Editing a nanobody against a bacterial HicA family toxin

A loop histidine stands out on this target, a bacterial HicA family toxin from a type II toxin-antitoxin system: the starting nanobody meets it with both aromatic packing and hydrogen bonds. All structures and binding effects here come from computation rather than laboratory tests.

Target sequence: MPKLPVISGQEAARVLERAGFDRLNRKQRGKGSHLLLVRHDPTKLITIPDHRELAPGTLRAIIRQADLSVDRFVELLRG

Starting binder: EVQLVESGGGLVQPGGSLRLSCAASRFSDSMVLMYWVRQAPGKGLEWVSEIQVDSNTTKYPDSVKGRFTISRDNAKNTLYLQMNSLRPEDTAVYYCAAIGLIPPVGDFLYYRDYRGQGTLVTVSS

Predicted complex (target, then binder):
């Protein structure tokens, strides 16, 4: 089983961009900062807390919502 | 509750133009994205444009880029799709849609999709 990386919200958002999501540019609203990523066909929104280090459970949820394997996610992370 | 109603569809010849309108009951402060999708006969939904609410950034797939323009008028709570250089393959029911955020639960923001009932565009000689 590939090891889950220790990364920030910004780094996870960049991986989703490489996976075909578009980052929405929006003003901060309310408590906490979140990054928004959208993909179409079908339309799907993923939210990522803008933390310096994502909790492992949060990162696993993001990867699953993006329809990625951990292996594919790590592959996109490294470039 | 946000309601979206499309209008402006109809029959147009290839090479023609048509402007679709989408009246919203209101633009919510929670909305982050408004977009158009279409469904050609016997096909699935295809995204054809978006406008990001805060930045007014627009995006299009290659199939319509350069021919379609999304815009909105916040004072009238209306989203538009200007369609130029229409082709028979643009024949579809066009739906106006939006994404609104729901207050967060834990680390996540959840969202709700809104979609109208559609307006038919037929491009035929």

Numbering is sequential along each chain, with no antibody scheme. Each mutant edits the incumbent, the best binder so far.

With p.Val32Glu and p.Gln52Trp included, the binder is predicted to fall far short of the incumbent. Binder Val32 originally rests against target Leu24, Arg26 and Leu36, while binder Gln52 hydrogen-bonds to the target's Asn25 backbone. The mutant cannot be placed reliably. Charge among leucines and bulk replacing a polar contact are both plausible causes.

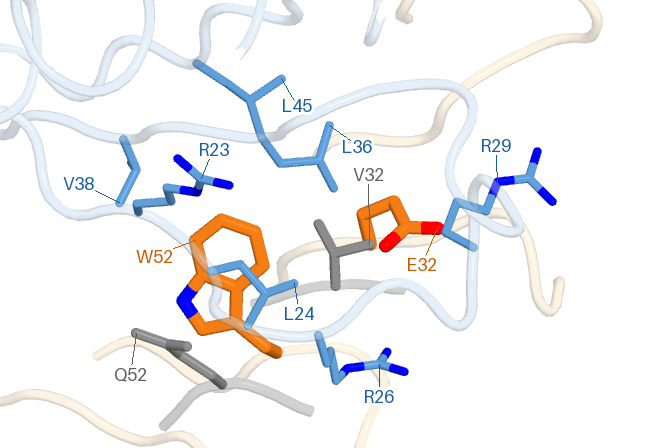
Edits p.Val32Glu and p.Gln52Trp near target Leu24, Arg26 and Leu36, with old side chains gray, new ones orange and target residues blue. In every panel, a dashed line is a polar contact in that particular model; the discussion ignores those that don't recur across predictions.

Change: p.Asp29Trp with p.Leu101Phe. Predicted hold on the target: looser. In CDR1, Trp29 finds no steady partner. In CDR3, Phe101 presses against target Arg26, Leu36 and Thr47, but binder Leu109 loses its packing and backbone hydrogen bond with Thr47. The ring may crowd it out.

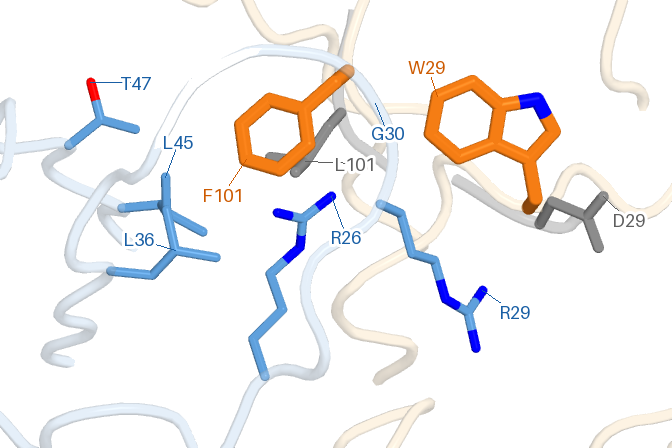
Edits p.Asp29Trp and p.Leu101Phe with target Arg26, Arg29, Leu36 and Thr47.

For p.Asp54Tyr, we'd expect binding on par with the incumbent's. This CDR2 aspartate forms a salt bridge with target Arg29 and a hydrogen bond to the Lys27 backbone. Tyrosine instead lies against target Asn25 and Arg26, perhaps an even trade. Aspartate stays.

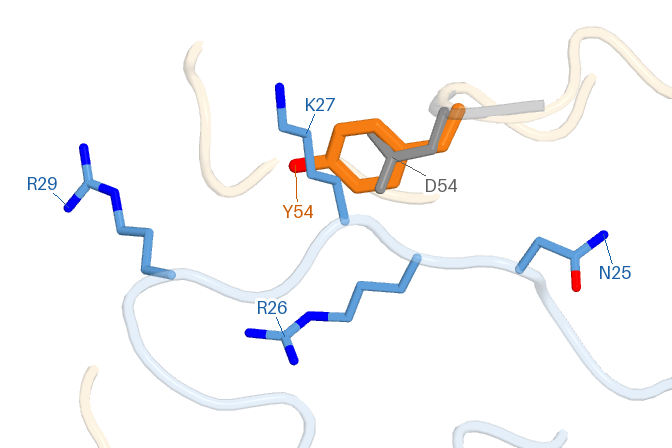
Edit p.Asp54Tyr with target Asn25, Arg26, Lys27 and Arg29.

The affinity prediction for p.Thr57Glu is an improvement, making this mutant the incumbent. Both side chains at this CDR2 position only graze target Asn25, so contacts don't explain the gain. Attraction to the basic target loop nearby is one possibility.

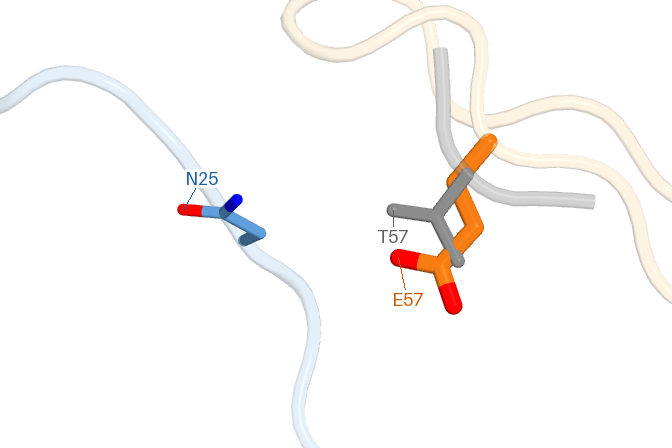
Edit p.Thr57Glu beside target Asn25.

According to the prediction, p.Pro104Arg makes the binder no better or worse at holding the target. Neither CDR3 residue makes steady contact, and binder Asp107 slips off target Pro49 at no evident cost. The edit is set aside.

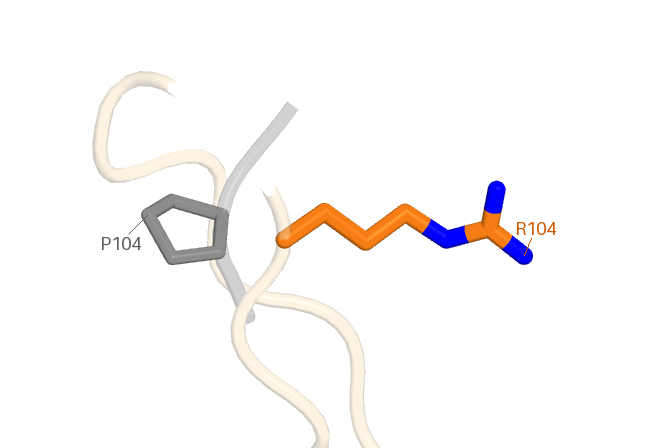
Edit p.Pro104Arg, with the old binder overlaid on the new pose and no target residue in range.

Together, p.Gln52Leu and p.Phe108Tyr are predicted to leave a far poorer binder. Leu52 still touches target Leu24 but cannot hydrogen-bond to Asn25. Binder Phe108 sits on the target helix at Thr58, Ala61 and Ile62, whereas tyrosine loses that seat, perhaps because its hydroxyl suits the largely nonpolar patch badly. Binder Asp54 also loses its polar contacts. Neither edit can be blamed alone.

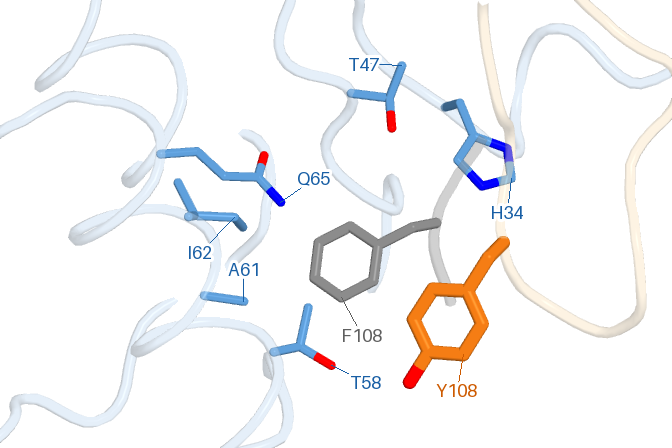
Edit p.Phe108Tyr with target Thr58, Ala61 and Ile62.

With p.Gly100Glu included, the binder is expected to track the incumbent closely. This CDR3 position has no lasting target contact either way, which probably explains the tolerance. Glycine stays.

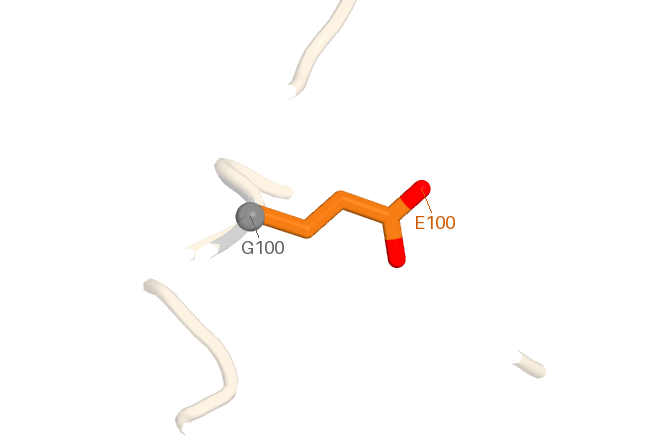
Edit p.Gly100Glu, with no target residue close enough to draw.

Change: p.Ser30Asp with p.Met31Ile. Modelled hold: neither tighter nor looser. In CDR1, position 30 stays out of contact, and isoleucine gives up only methionine's brush with target Arg29. Neither edit is kept.

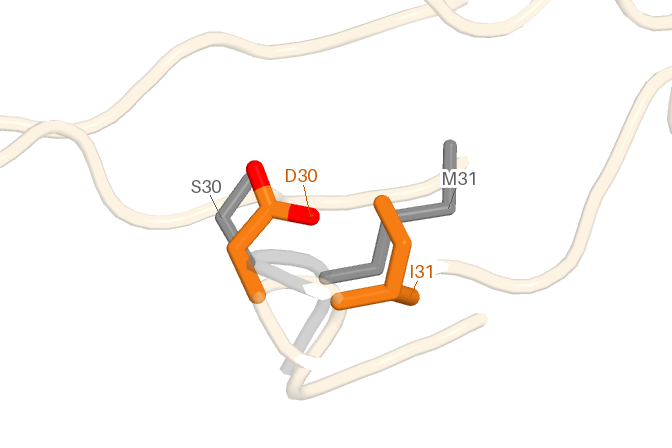
Edits p.Ser30Asp and p.Met31Ile, with no target residue nearby.

For p.Ile99Val, we'd expect weaker binding than the incumbent's. Ile99, at the start of CDR3, leans on Leu45 in a target strand. Valine is one carbon smaller and scarcely reaches it, suggesting that this hydrophobic contact depends on length.

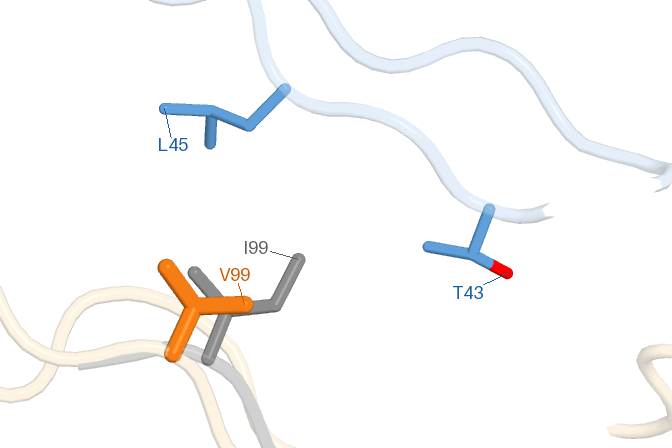
Edit p.Ile99Val with target Thr43 and Leu45.

Predicted affinity for p.Ser55Lys with p.Asp107Asn: a decline. Binder position 55 touches target Asn25 either way. In CDR3, Asn107 keeps the backbone hydrogen bond to target His34 but loses aspartate's bond to Thr58 and its contact with Pro49. The binder's Asp54 salt bridge goes too. Both edits make the binder more positive, which may suit this basic site poorly.

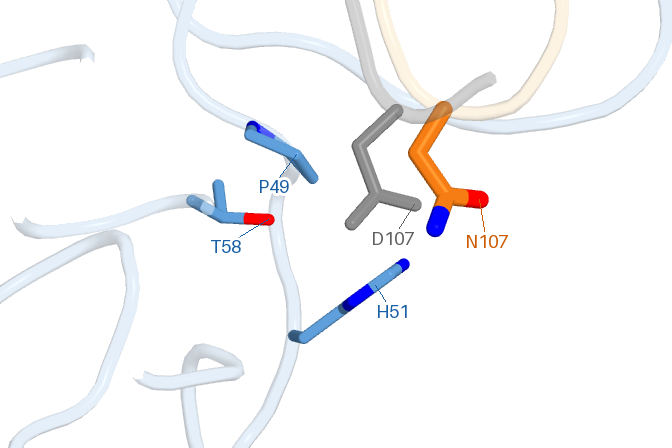
Edit p.Asp107Asn with target Pro49, His51 and Thr58.

The prediction has p.Asp54Ile with p.Asp107Leu making the binder worse at holding the target. The aspartates bond to target Lys27 and Arg29 on one side and His34 and Thr58 on the other, while their nonpolar replacements merely skim the surface. Since binder position 54 tolerates tyrosine, I suspect 107, though isoleucine may carry its own cost.

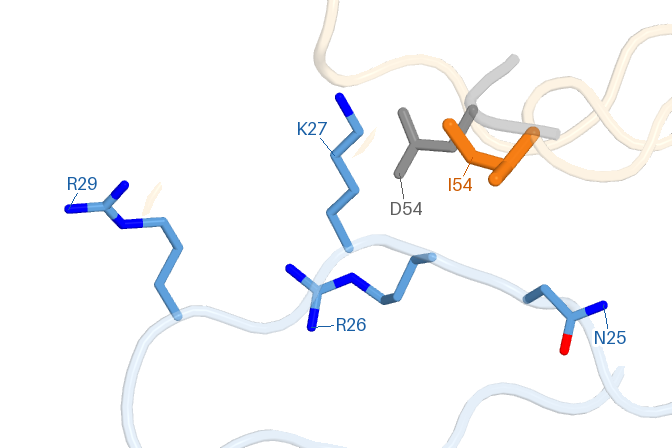
Edit p.Asp54Ile with target Asn25, Arg26, Lys27 and Arg29.

Against the incumbent, p.Leu33Glu is predicted to give a far poorer binder. This CDR1 leucine lightly touches target Leu24, Val38 and His40. Glutamate gains a hydrogen bond to His40, but the binder's framework Trp47 loses its bonds to target His40 and Asp41, and binder Ile99 leaves target Leu45. A charge in this partly hydrophobic spot seems to unsettle its surroundings.

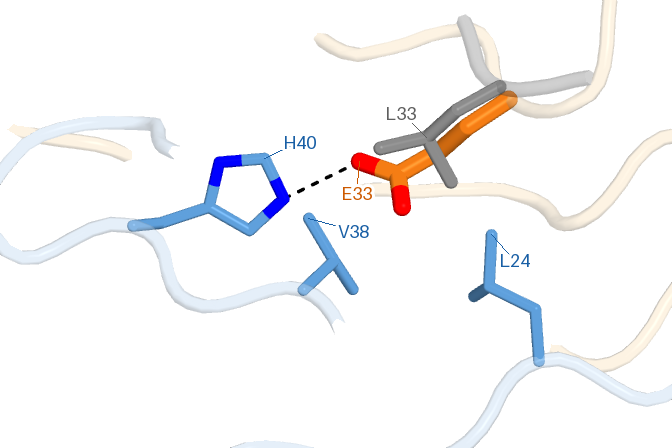
Edit p.Leu33Glu with target Leu24, Val38 and His40.

As long as p.Leu101Gln and p.Asp107His are included, the binder is expected to underperform the incumbent. Gln101 only grazes target Arg26, and His107 loses aspartate's hydrogen bonds. Binder Phe108 comes off target Thr58 and Ala61, and binder Leu109 loses its bond to target Thr47. New contacts from binder Asp54 and Tyr111 apparently cannot compensate.

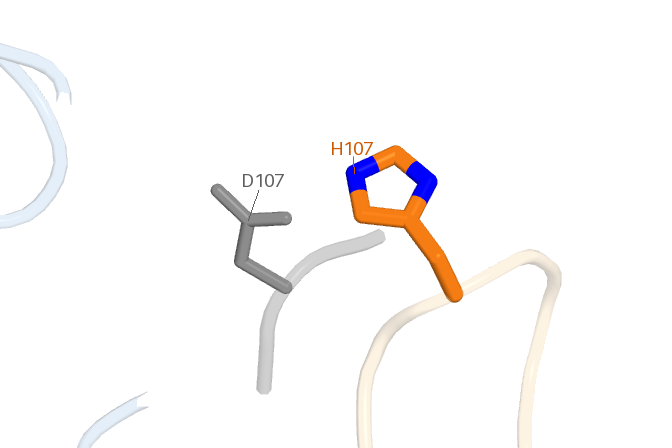
Edit p.Asp107His, with the old binder overlaid on the new pose and no target residue in range.

Change: p.Leu109Ser. Computed hold: about the same, so leucine stays. Serine still touches target Thr47 but gives up the backbone hydrogen bond there and the packing against His34. These CDR3 contacts look dispensable, so their loss in earlier mutants is probably not the whole explanation.

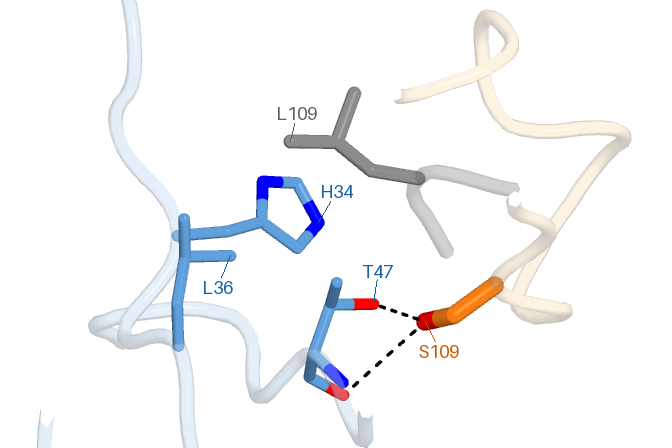
Edit p.Leu109Ser with target His34, Leu36 and Thr47.

For p.Leu101Trp with p.Tyr111Trp, we'd expect much weaker binding. In CDR3, Trp101 settles against target Arg26, while Trp111 still covers target Leu45 but lacks tyrosine's hydrogen bond to its backbone. Binder Asp107 also leaves target Pro49. The larger rings may be too bulky for this loop.

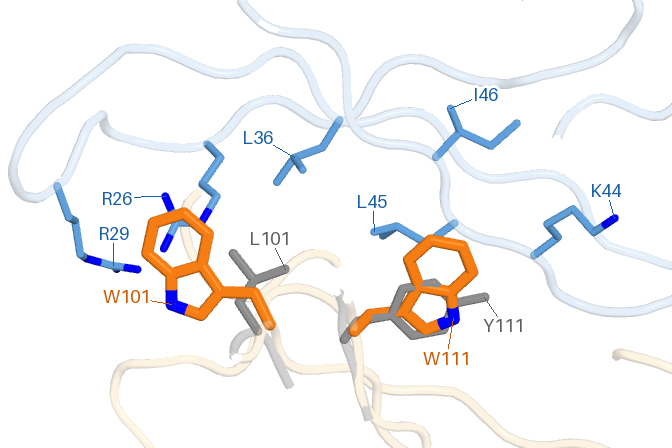
Edits p.Leu101Trp and p.Tyr111Trp with target Arg26, Leu36 and Leu45.

Predicted affinity for p.Pro103Gly with p.Pro104Arg: an improvement, and both join the incumbent. Neither proline has a steady target contact, nor does glycine. Arg104 now brushes target Gly32 and His34, and binder Asp107 gains packing against target Thr58. Arginine alone makes no difference, so glycine appears to matter, by itself or in combination, perhaps by letting CDR3 relax.

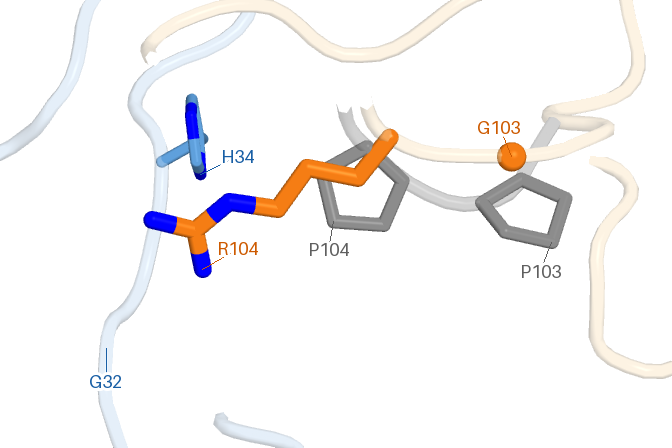
Edits p.Pro103Gly and p.Pro104Arg with target Gly32 and His34.

According to the prediction, p.Tyr111Ile leaves the binder's hold about unchanged, and it is not kept. Isoleucine retains packing on target Leu45 without the hydrogen bond, suggesting that bond is optional. Binder Leu101 gains contact with target Leu36, while binder Leu33, Tyr35 and Lys59 lose some packing.

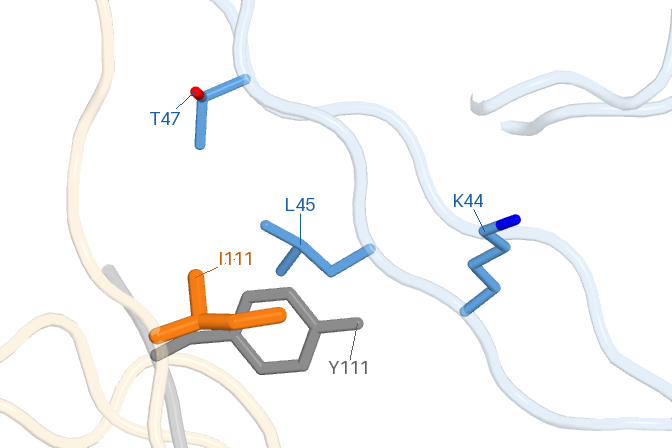
Edit p.Tyr111Ile with target Lys44, Leu45 and Thr47.

The best design overall carries p.Thr57Glu, p.Pro103Gly and p.Pro104Arg. It is predicted to bind far better than the start, with moderate confidence in the interface, where binder Glu57 now hydrogen-bonds to target Asn25.

Final binder: EVQLVESGGGLVQPGGSLRLSCAASRFSDSMVLMYWVRQAPGKGLEWVSEIQVDSNETKYPDSVKGRFTISRDNAKNTLYLQMNSLRPEDTAVYYCAAIGLIGRVGDFLYYRDYRGQGTLVTVSS

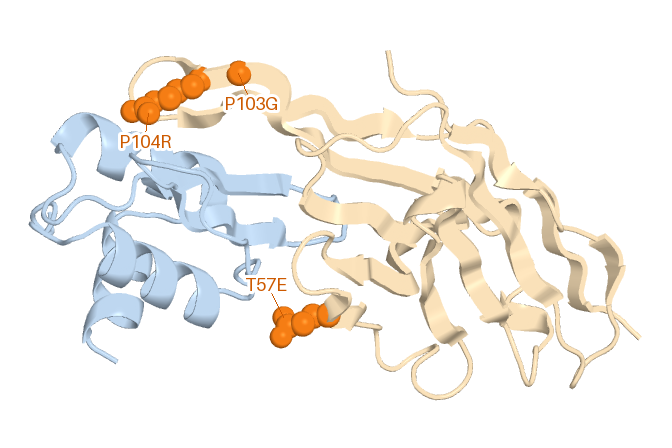
The final complex, with the target pale blue, the binder pale orange and side chains that differ from the start as orange spheres.

The predictions favor hydrophobic binder residues against the target's nonpolar patches: Val32 and Leu33 by Leu24, Leu36 and Val38, a full-length Ile99 on Leu45, and Phe108 on the helix. They also favor retaining binder Gln52 and Asp107 for hydrogen bonding, although the evidence for 32, 52, 107 and 108 comes only from paired edits. Binder Tyr35, Trp47 and Glu50, never edited, surround target His40.

The predicted gains come from the binder's periphery, with glutamate at 57 and glycine-arginine at 103 and 104, while positions 54, 109 and 111 allow some substitution. The predictions argue against charge at 33, a shorter side chain at 99 and, less certainly, charge at 32, large aromatics at 101 or replacing the aspartate at 107.